The target is a heme NO-binding domain-containing protein from Moraxellaceae.

Target sequence: MSFNFYAISRFKNSEAIFDAKWTNIANFIENIGIENINDYLIVENDFIDFLRMFYTDSSTIPQEKYGLSLLGFCINVHDLKSFGEKHFYGLEGVETRLYRLAKLNINYIPEDDLNFLLRCWVRDLCSIYFFEVGTGSFLRSSDESFTFTMMLRENIEISDIFEPVDNVYIHEALDPDR

Starting minibinder: MIMIYFGLSEDELAIKVGKIVVKVYAKALKEQTGAKLTLDEARAYYRFAIGGNPEKDPTEEEYKELIKQ

In silico complex, binder last:
């Protein structure tokens, strides 16, 4: 069985990477300024919208094509005490909410809690692995802020799962086993 | 399914997720179709989780054990 691999980032190309003035919310606030925070939040919300499609649209992929469907994700909450206050801009009770979610025995996550978890992920407060067993689809963090990697079975198209989103770019990537 | 962990290193998380994905997939495939997950499929899911690091790659015997669960 063959897979295609993709890199997801906020940069269209290498020139945009070279010109970048910020990489996360904390250095955005420090280097650009809190008065401009809405410019950051547009990008953050675009990524949350994009990542949410994996959850919602993966559950609607026709099962007759693949025979089974099981959506899951594993979340690792980083050491929140190691993060400065700027990382928590606009958020309250993050640690308490994450512990409460960890105690819930649910197979389905409400949309508000999903959006909260995705925001934590985009801010590097946690790492998430999304996987959909029926399609063999797998999405995880990469090494840098606003970067993700994805594996899809070769007959799954990006457009089957994702609509285009401003500030989110998908690039073909090499198979890590090559 | 939803699993939340606290304070794992990236390597600990990657290994844990790799094992979970293989076990969950093998169980679901067997229960729903009666088919067995192949070693090649198990390797693909596991290696994606661990980022292709060959030092973390299970042996063939370890993959067989994961598929059985």
């Amino acid at each position: 069985m063959s897979f295609n691999f993709y890199a997801i980032s906020r940069f269209k190309n290498s020139e945009a990477i070279f010109d970048a003035k910020w990489t996360n919310i904390a250095n955005f606030i420090e280097n650009i300024g809190i008065e401009n925070i809405n410019d950051y939040l547009i990008v953050e919300n675009d990524f949350i919208d994009f990542l949410r499609m994996f959850y919602t649209d993966s559950s609607t992929i026709p099962q007759e094509k693949y025979g089974l469907s099981l959506l899951g994700f594993c979340i690792n909450v980083h050491d929140l005490k190691s993060f400065g206050e700027k990382h928590f801009y606009g958020l309250e009770g993050v640690e308490t909410r994450l512990y409460r979610l960890a105690k819930l025995n649910i197979n389905y996550i409400p949309e508000d809690d999903l959006n909260f978890l995705l925001r934590c992920w985009v801010r590097d407060l946690c790492s998430i692995y999304f996987f959909e067993v029926g399609t063999g689809s797998f999405l995880r963090s990469s090494d840098e802020s606003f970067t993700f990697t994805m594996m899809l079975r070769e007959n799954i198209e990006i457009s089957d799962i994702f609509e285009p989103v401003d500030n989110v770019y998908i690039h073909e990537a090499l198979d890590p086993d090559r | 399914m939803i699993m939340i962990y606290f304070g794992l290193s990236e390597d600990e998380l990657a290994i844990k997720v790799g094992k979970i994905v293989v076990k969950v997939y093998a169980k679901a495939l067997k229960e729903q179709t009666g088919a067995k997950l192949t070693l090649d499929e198990a390797r693909a899911y596991y290696r994606f989780a661990i980022g292709g690091n060959p030092e973390k790659d299970p042996t063939e015997e370890e993959y067989k054990e994961l598929i059985k669960q």

All structures and effects on binding here are a prediction model's plausible guesses, and none has been measured.

Trial 1 gives the starting binder, the first template, leucine in place of Gly7 and asparagine in place of Arg47. Predicted affinity is about unchanged. Leu7, in the loop after the strand, reaches the target's Asp79 but drops a backbone hydrogen bond to Asn76. Asn47, in the second helix, loses contact with the target's Asp177. Neither mutation is kept.

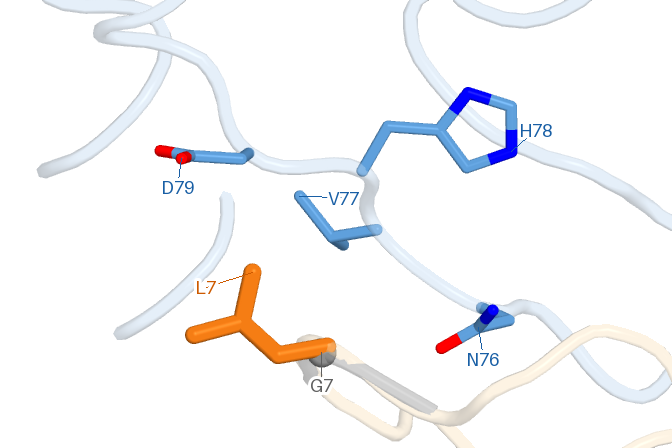
Leucine (orange, new) in place of Gly7 (gray, old), with the target's Asn76, Val77, His78 and Asp79 in blue. These views use one predicted model apiece and draw its polar contacts as dashes; the text goes by what most predictions agree on, which may be fewer bonds.

Trial 2 puts tryptophan in place of Tyr5, in the binder's strand. This is predicted to stabilize the complex. The backbone still pairs with the target's Ile75 and Val77, and the larger ring now rests against Cys74, probably burying more nonpolar surface. Binder Glu10 loses its hydrogen bonds to the target's His78 and Ser127, so these seem dispensable. Trp5 enters the template.

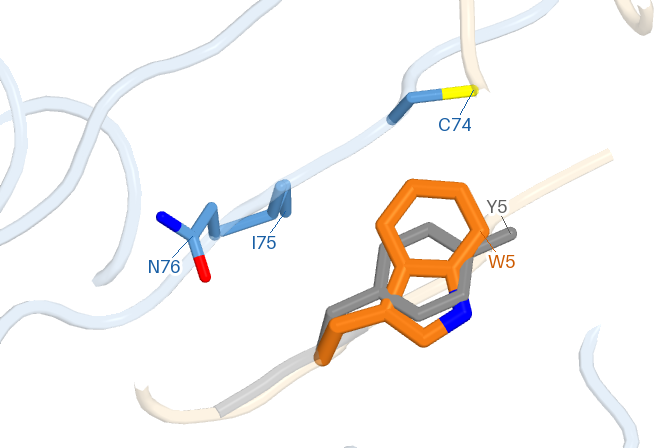
Tryptophan in place of Tyr5, beside the target's Cys74, Ile75 and Asn76.

Trial 3 combines isoleucine in place of Met3, glycine in place of Leu8, lysine in place of Gln32 and methionine in place of Tyr45. Predicted affinity is lower. The strand's pairing rearranges: binder residues 1 and 3 lose their backbone hydrogen bonds, while residues 4 and 6 take over the target's Phe73 and Ile75. Gly8 scarcely reaches the target's Asn76, Met45 cannot hydrogen-bond to Gly136 and Arg153 as tyrosine did, and Lys32 meets Leu68. The slipped strand is a plausible cause, but no mutation is isolated. The template stays.

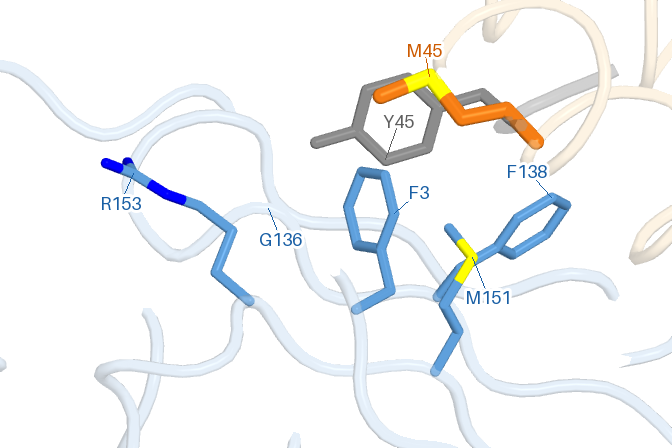
Methionine in place of Tyr45, with the target's Phe3, Gly136, Phe138, Met151 and Arg153.

Trial 4 has lysine in place of Met3, threonine in place of Phe6, methionine in place of Tyr25 and glutamine in place of Ala44. The set is predicted to be tolerated, without gain. Thr6 trades a hydrophobic cluster on the target (Val77, Leu98, Tyr99, Ala102) for a hydrogen bond to Tyr99, and Met25 loses tyrosine's hydrogen bonds. Gln44 still touches the target's Phe3. Lys3 preserves the strand pairing and meets Cys74, while binder Arg47 gains a salt bridge to Asp177; these gains may offset the losses. Nothing is carried forward.

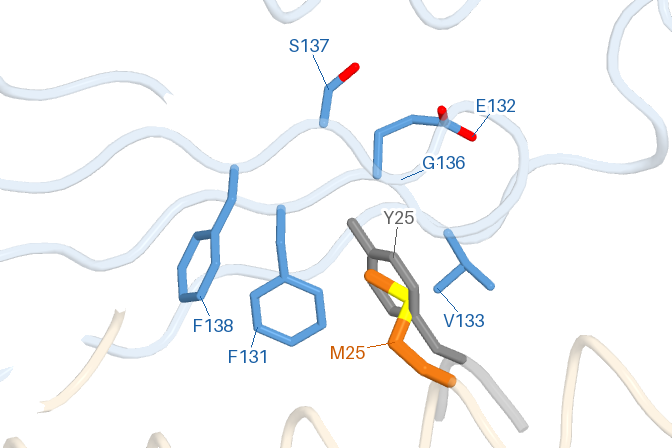
Methionine in place of Tyr25, near the target's Phe131, Glu132, Val133 and Gly136.

Trial 5 introduces methionine in place of Phe6, tyrosine in place of Leu8, proline in place of Leu13 and asparagine in place of Arg47. The combination is computed to be unfavorable. The binder shifts: Met6 moves to the target's Phe73 and Leu104, Tyr8 takes over Tyr99 and Ala102, and the strand's first residue comes unpaired. Asn47 hydrogen-bonds to the target's Asp177, but Pro13 lets go of Asn76 and Tyr129. Lacking an amide hydrogen, proline may also disturb the first helix. The template is retained.

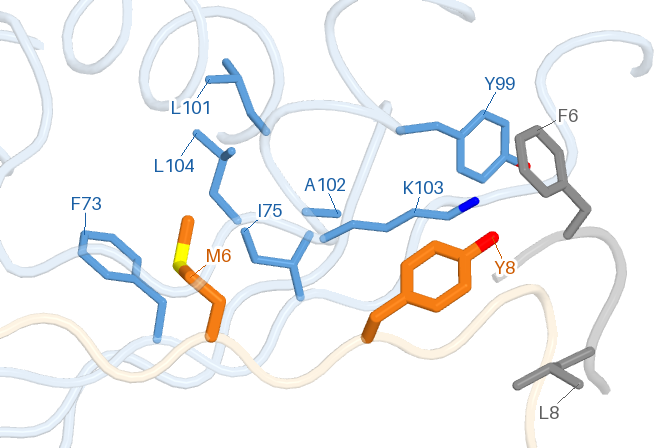
Methionine in place of Phe6 and tyrosine in place of Leu8, with the old binder overlaid on the new pose near the target's Phe73, Tyr99, Ala102 and Leu104.

Trial 6 tests tyrosine in place of Ile2, leucine in place of Phe6, lysine in place of Tyr25 and serine in place of Glu41. Predicted affinity decreases sharply. No reliable placement emerges, so only the old contacts offer clues. Ile2 sat among the target's Phe73, Ile106 and Ile109, where tyrosine may be too bulky, and Glu41 formed a salt bridge with Arg153, which serine cannot. Both Phe6 and Tyr25 also give up their rings. The cause is unresolved, and all are discarded.

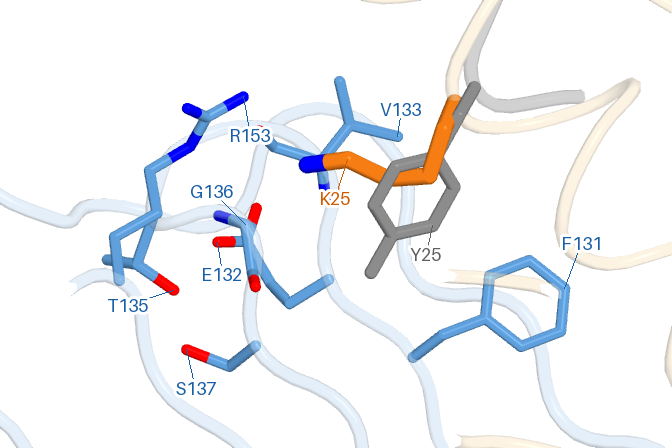
Lysine in place of Tyr25, overlaid on the template's pose near the target's Phe131, Val133, Gly136 and Arg153.

Trial 7 places phenylalanine in place of Met3. The mutation is predicted to be tolerated, with no clear advantage. The strand keeps its backbone bonds to the target's Phe73 and Ile75, and the ring adds contact with Cys74, which apparently counts for little alone. The template keeps methionine.

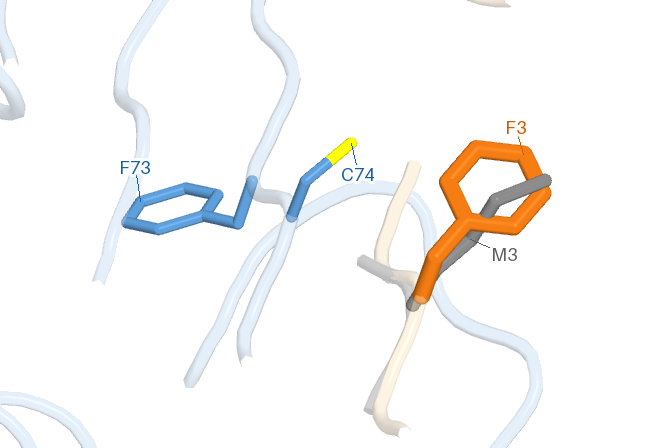
Phenylalanine in place of Met3, next to the target's Phe73 and Cys74.

Trial 8 takes methionine in place of Tyr25 on its own. Predicted affinity hardly moves. This first-helix position still covers the target's Val133 and Gly136, but loses Phe131 and the hydrogen bonds to the backbone of Glu132 and Ser137. The salt bridge from binder Glu41 to the target's Arg153 also goes, suggesting that none of these polar links is essential. Tyr25 remains.

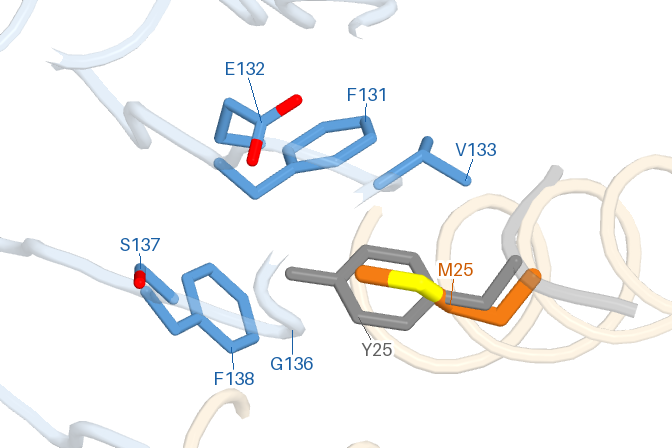
Methionine in place of Tyr25, with the target's Phe131 to Val133 and Gly136 to Phe138.

Trial 9 uses leucine in place of Tyr25. The change is computed to be neutral. Leucine holds on to just the target's Val133, so modest nonpolar cover seems to serve as well as the ring and its hydroxyl. The template is unchanged.

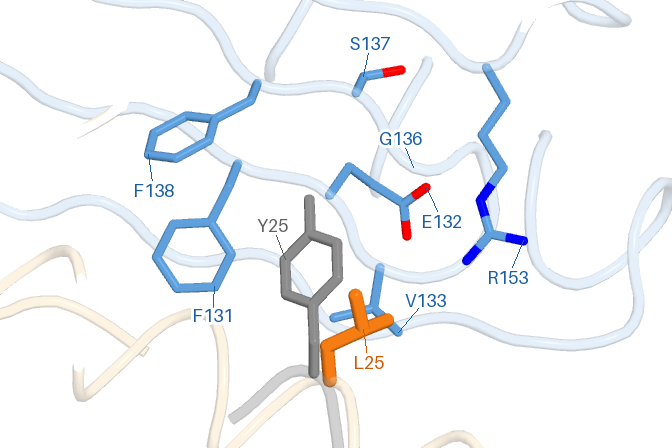
Leucine in place of Tyr25, near the target's Phe131, Val133, Gly136 and Arg153.

Trial 10 pairs histidine in place of Gly7 with valine in place of Leu8. Predicted affinity stays level. Both loop residues keep their backbone hydrogen bonds; His7 adds contact with the target's Asp79, while the shorter Val8 no longer leans on Asn76. As in trial 1, reaching Asp79 brings no evident benefit, and this loop appears to work mostly through its backbone. Neither is adopted.

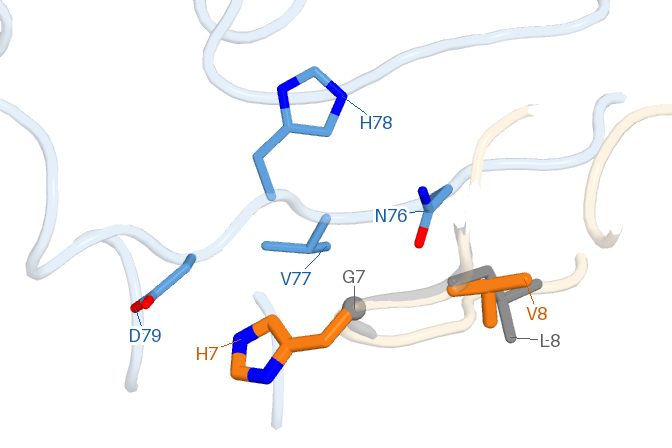
Histidine in place of Gly7 and valine in place of Leu8, along the target's Asn76 to Asp79.

Trial 11 joins phenylalanine in place of Met3 with phenylalanine in place of Leu13. Predicted affinity increases. Leu13, in the first helix, touched the target's Asn76 and Tyr129; the broad ring also spans Cys74, Ile75 and Ser127. Binder Phe3 again meets the target's Cys74. Since that mutation was neutral alone, better filling of the sheet surface by Phe13 probably explains the gain, though the two may cooperate. Both join the template.

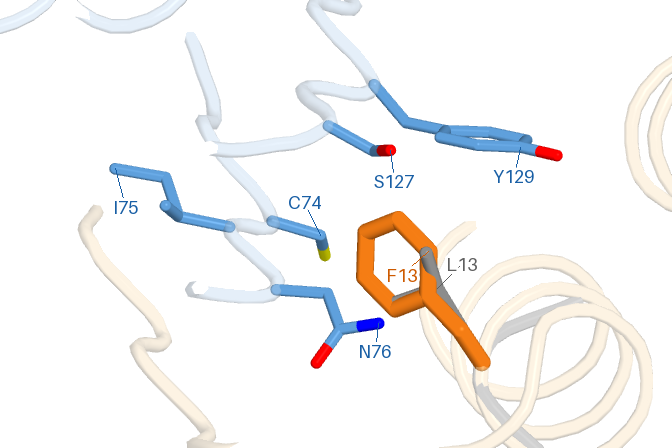
Phenylalanine in place of Leu13, with the target's Cys74, Ile75, Asn76, Ser127 and Tyr129.

Trial 12 brings tyrosine in place of Ile4, leucine in place of Ser9, alanine in place of Phe13 and phenylalanine in place of Gln32. Together they are predicted to be severely damaging. The binder moves and its first residue comes unpaired. Tyr4 abandons the target's Ile75, Leu101 and Ala102, perhaps too large for that niche, and Ala13 gives up everything the ring covered. Leu9 finds the target's Asn76 and Tyr129, and Phe32 finds Leu70, without making up the loss. The template stands.

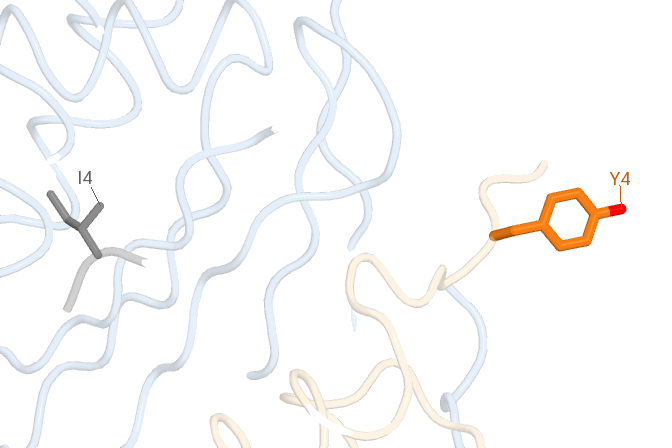
Tyrosine in place of Ile4, with the old binder overlaid on the new pose and no target residue near enough to draw.

Trial 13 makes alanine in place of Val17, arginine in place of Tyr25, serine in place of Lys36 and proline in place of Tyr45. The set is predicted to be advantageous. Arg25 lies along the target's Val133 and Gly136 and donates hydrogen bonds to the backbone of Val133 and Gly134, despite the like charge of nearby Arg153. Pro45, in the second helix, maintains contact with the target's Phe3, Gly136 and Met151. Ala17 keeps Cys74 and Tyr129 but loses Phe138, and position 36 stays off the interface. Arginine's hydrogen bonds may help, although the credit cannot be divided. All four pass into the template.

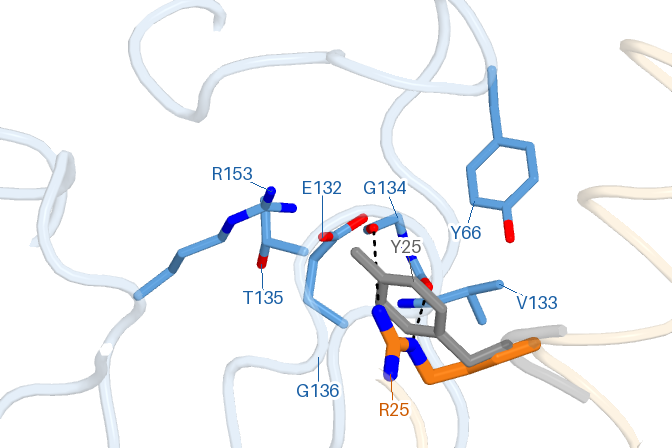
Arginine in place of Tyr25, with the target's Val133, Gly134, Gly136 and Arg153.

Trial 14 examines glutamine in place of Ala14, leucine in place of Gln32, glutamine in place of Arg47 and phenylalanine in place of Gly52. Predicted affinity is far lower. The model cannot place this binder with confidence. Arg47 lay against the target's Asp177, and the other positions only grazed the target, so lost contacts explain little. Larger side chains might crowd the target's Tyr129 at position 14, or Pro176 and Asp177 at position 52. None is kept.

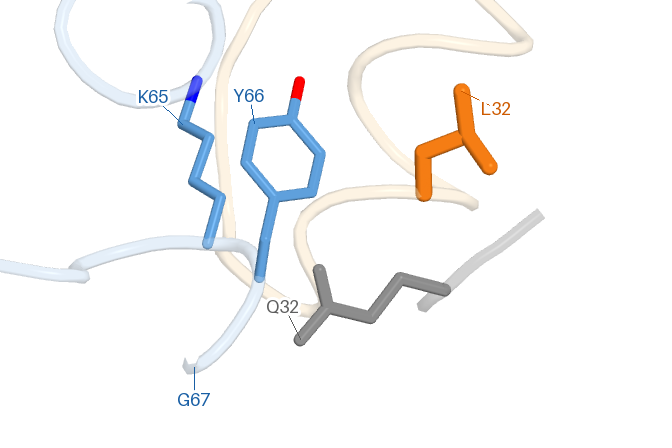
Leucine in place of Gln32, overlaid on the template's pose beside the target's Lys65, Tyr66 and Gly67.

Trial 15 sets glutamine in place of Leu29 and lysine in place of Pro45. The pair is predicted to destabilize the complex greatly. The bound arrangement becomes uncertain. Leu29 rested on the target's Tyr66, and Pro45 on Phe3, Gly136 and Met151. Both nonpolar contacts receive polar replacements, and burying lysine's charge could be especially costly, but either mutation may be responsible. The template is left alone.

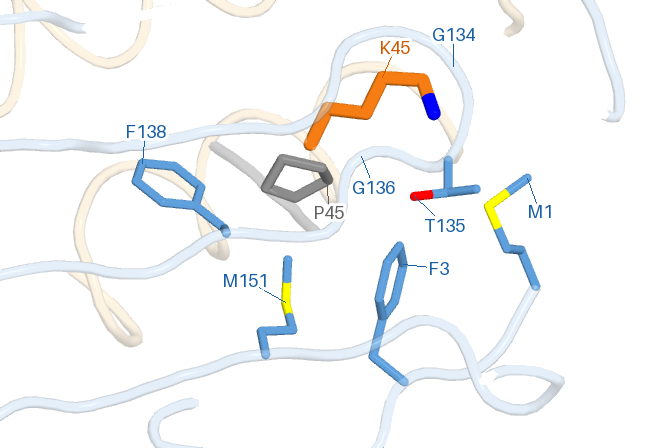
Lysine in place of Pro45, overlaid on the template's pose near the target's Phe3, Gly136, Phe138 and Met151.

Trial 16 has tryptophan in place of the binder's Phe3. It is computed to be neither favorable nor unfavorable. Strand pairing and contact with the target's Cys74 persist. The larger ring reaches the target's Phe131 as binder Val24 loses it, which looks like an even trade. Phenylalanine stays.

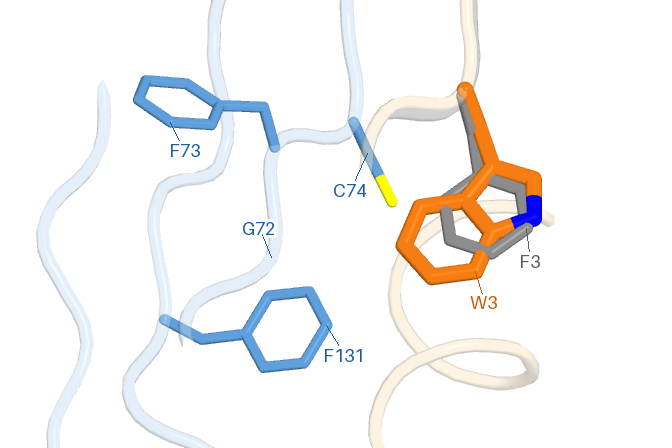
Tryptophan in place of binder Phe3, with the target's Gly72, Phe73, Cys74 and Phe131.

Trial 17 groups valine in place of Ile20, tyrosine in place of Leu37, lysine in place of Glu41 and glutamine in place of Phe48. Predicted affinity drops steeply. No dependable complex is modelled. Phe48, in the second helix, filled a largely hydrophobic pocket around the target's Phe5, Phe138, Met150 and Met151, for which glutamine seems poorly suited. Still, Val20 may withdraw from the target's Cys74 and Lys41 may repel Lys65 and Arg153; Leu37 had no lasting contact. All are dropped.

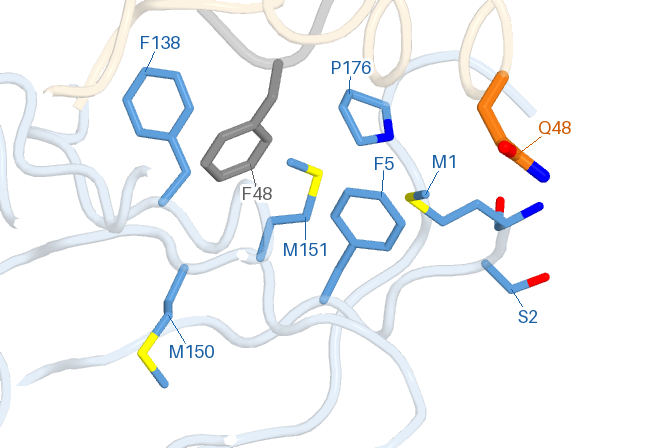
Glutamine in place of Phe48, overlaid on the template's pose among the target's Phe5, Phe138, Met150 and Met151.

Trial 18 puts glutamine in place of Ala28. Predicted affinity is essentially the same. Alanine only brushed the target's Val133, whereas glutamine reaches from the first helix to both Val133 and Leu70. A polar group may gain little against these nonpolar residues, and the template keeps alanine.

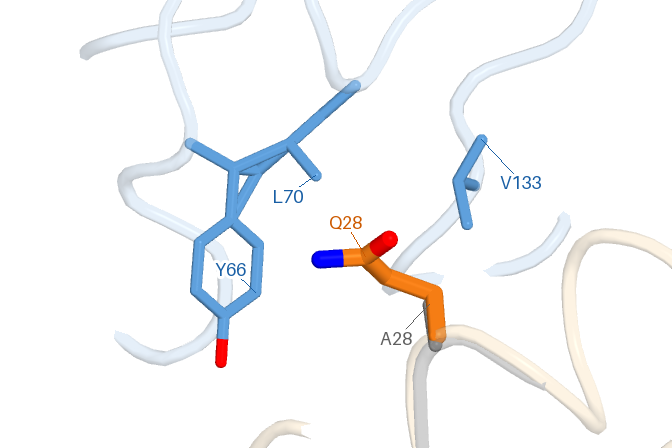
Glutamine in place of Ala28, near the target's Tyr66, Leu70 and Val133.

The best design is the template from trial 13, carrying Phe3, Trp5, Phe13, Ala17, Arg25, Ser36 and Pro45. Its predicted affinity is much higher than the starting binder's, and its interface is modelled with confidence.

Final sequence: MIFIWFGLSEDEFAIKAGKIVVKVRAKALKEQTGASLTLDEARAPYRFAIGGNPEKDPTEEEYKELIKQ

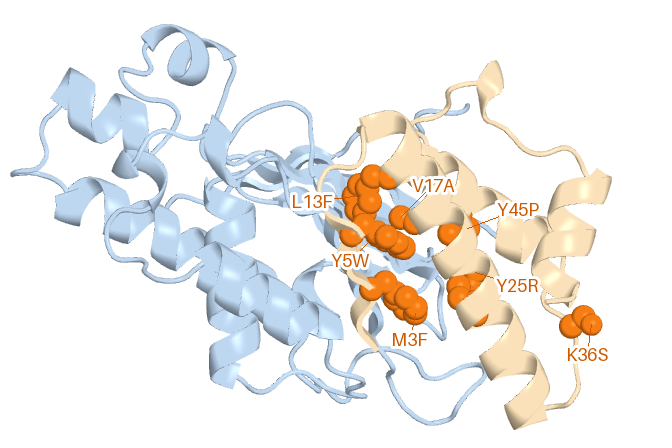
The final complex, with the target pale blue, the binder pale orange and side chains that differ from the start as orange spheres.

The predictions favor a binder whose strand pairs, backbone to backbone, with the target's Leu71, Phe73, Ile75 and Val77. Binder Ile2, Ile4 and Phe6 face a hydrophobic surface running from the target's Leu98 to Ile109, although Phe6 was replaceable in one combination. The best-supported gains are large aromatics: tryptophan at position 5, against the target's Cys74, and phenylalanine at 13, between Cys74 and Tyr129. On the second helix, the favored design keeps Phe48 in the pocket by the target's Phe138 and Met151, with an uncharged, nonpolar residue at 45.

Binder positions 3, 7 and 25 accept varied side chains, with arginine at 25 able to hydrogen-bond to the target's loop backbone. The predictions disfavor sets that slip the strand pairing, put tyrosine at 2 or 4, put alanine or proline at 13, or make 29, 45 or 48 polar or charged. Each of these warnings rests on mutations made together, so it is less certain for any one position.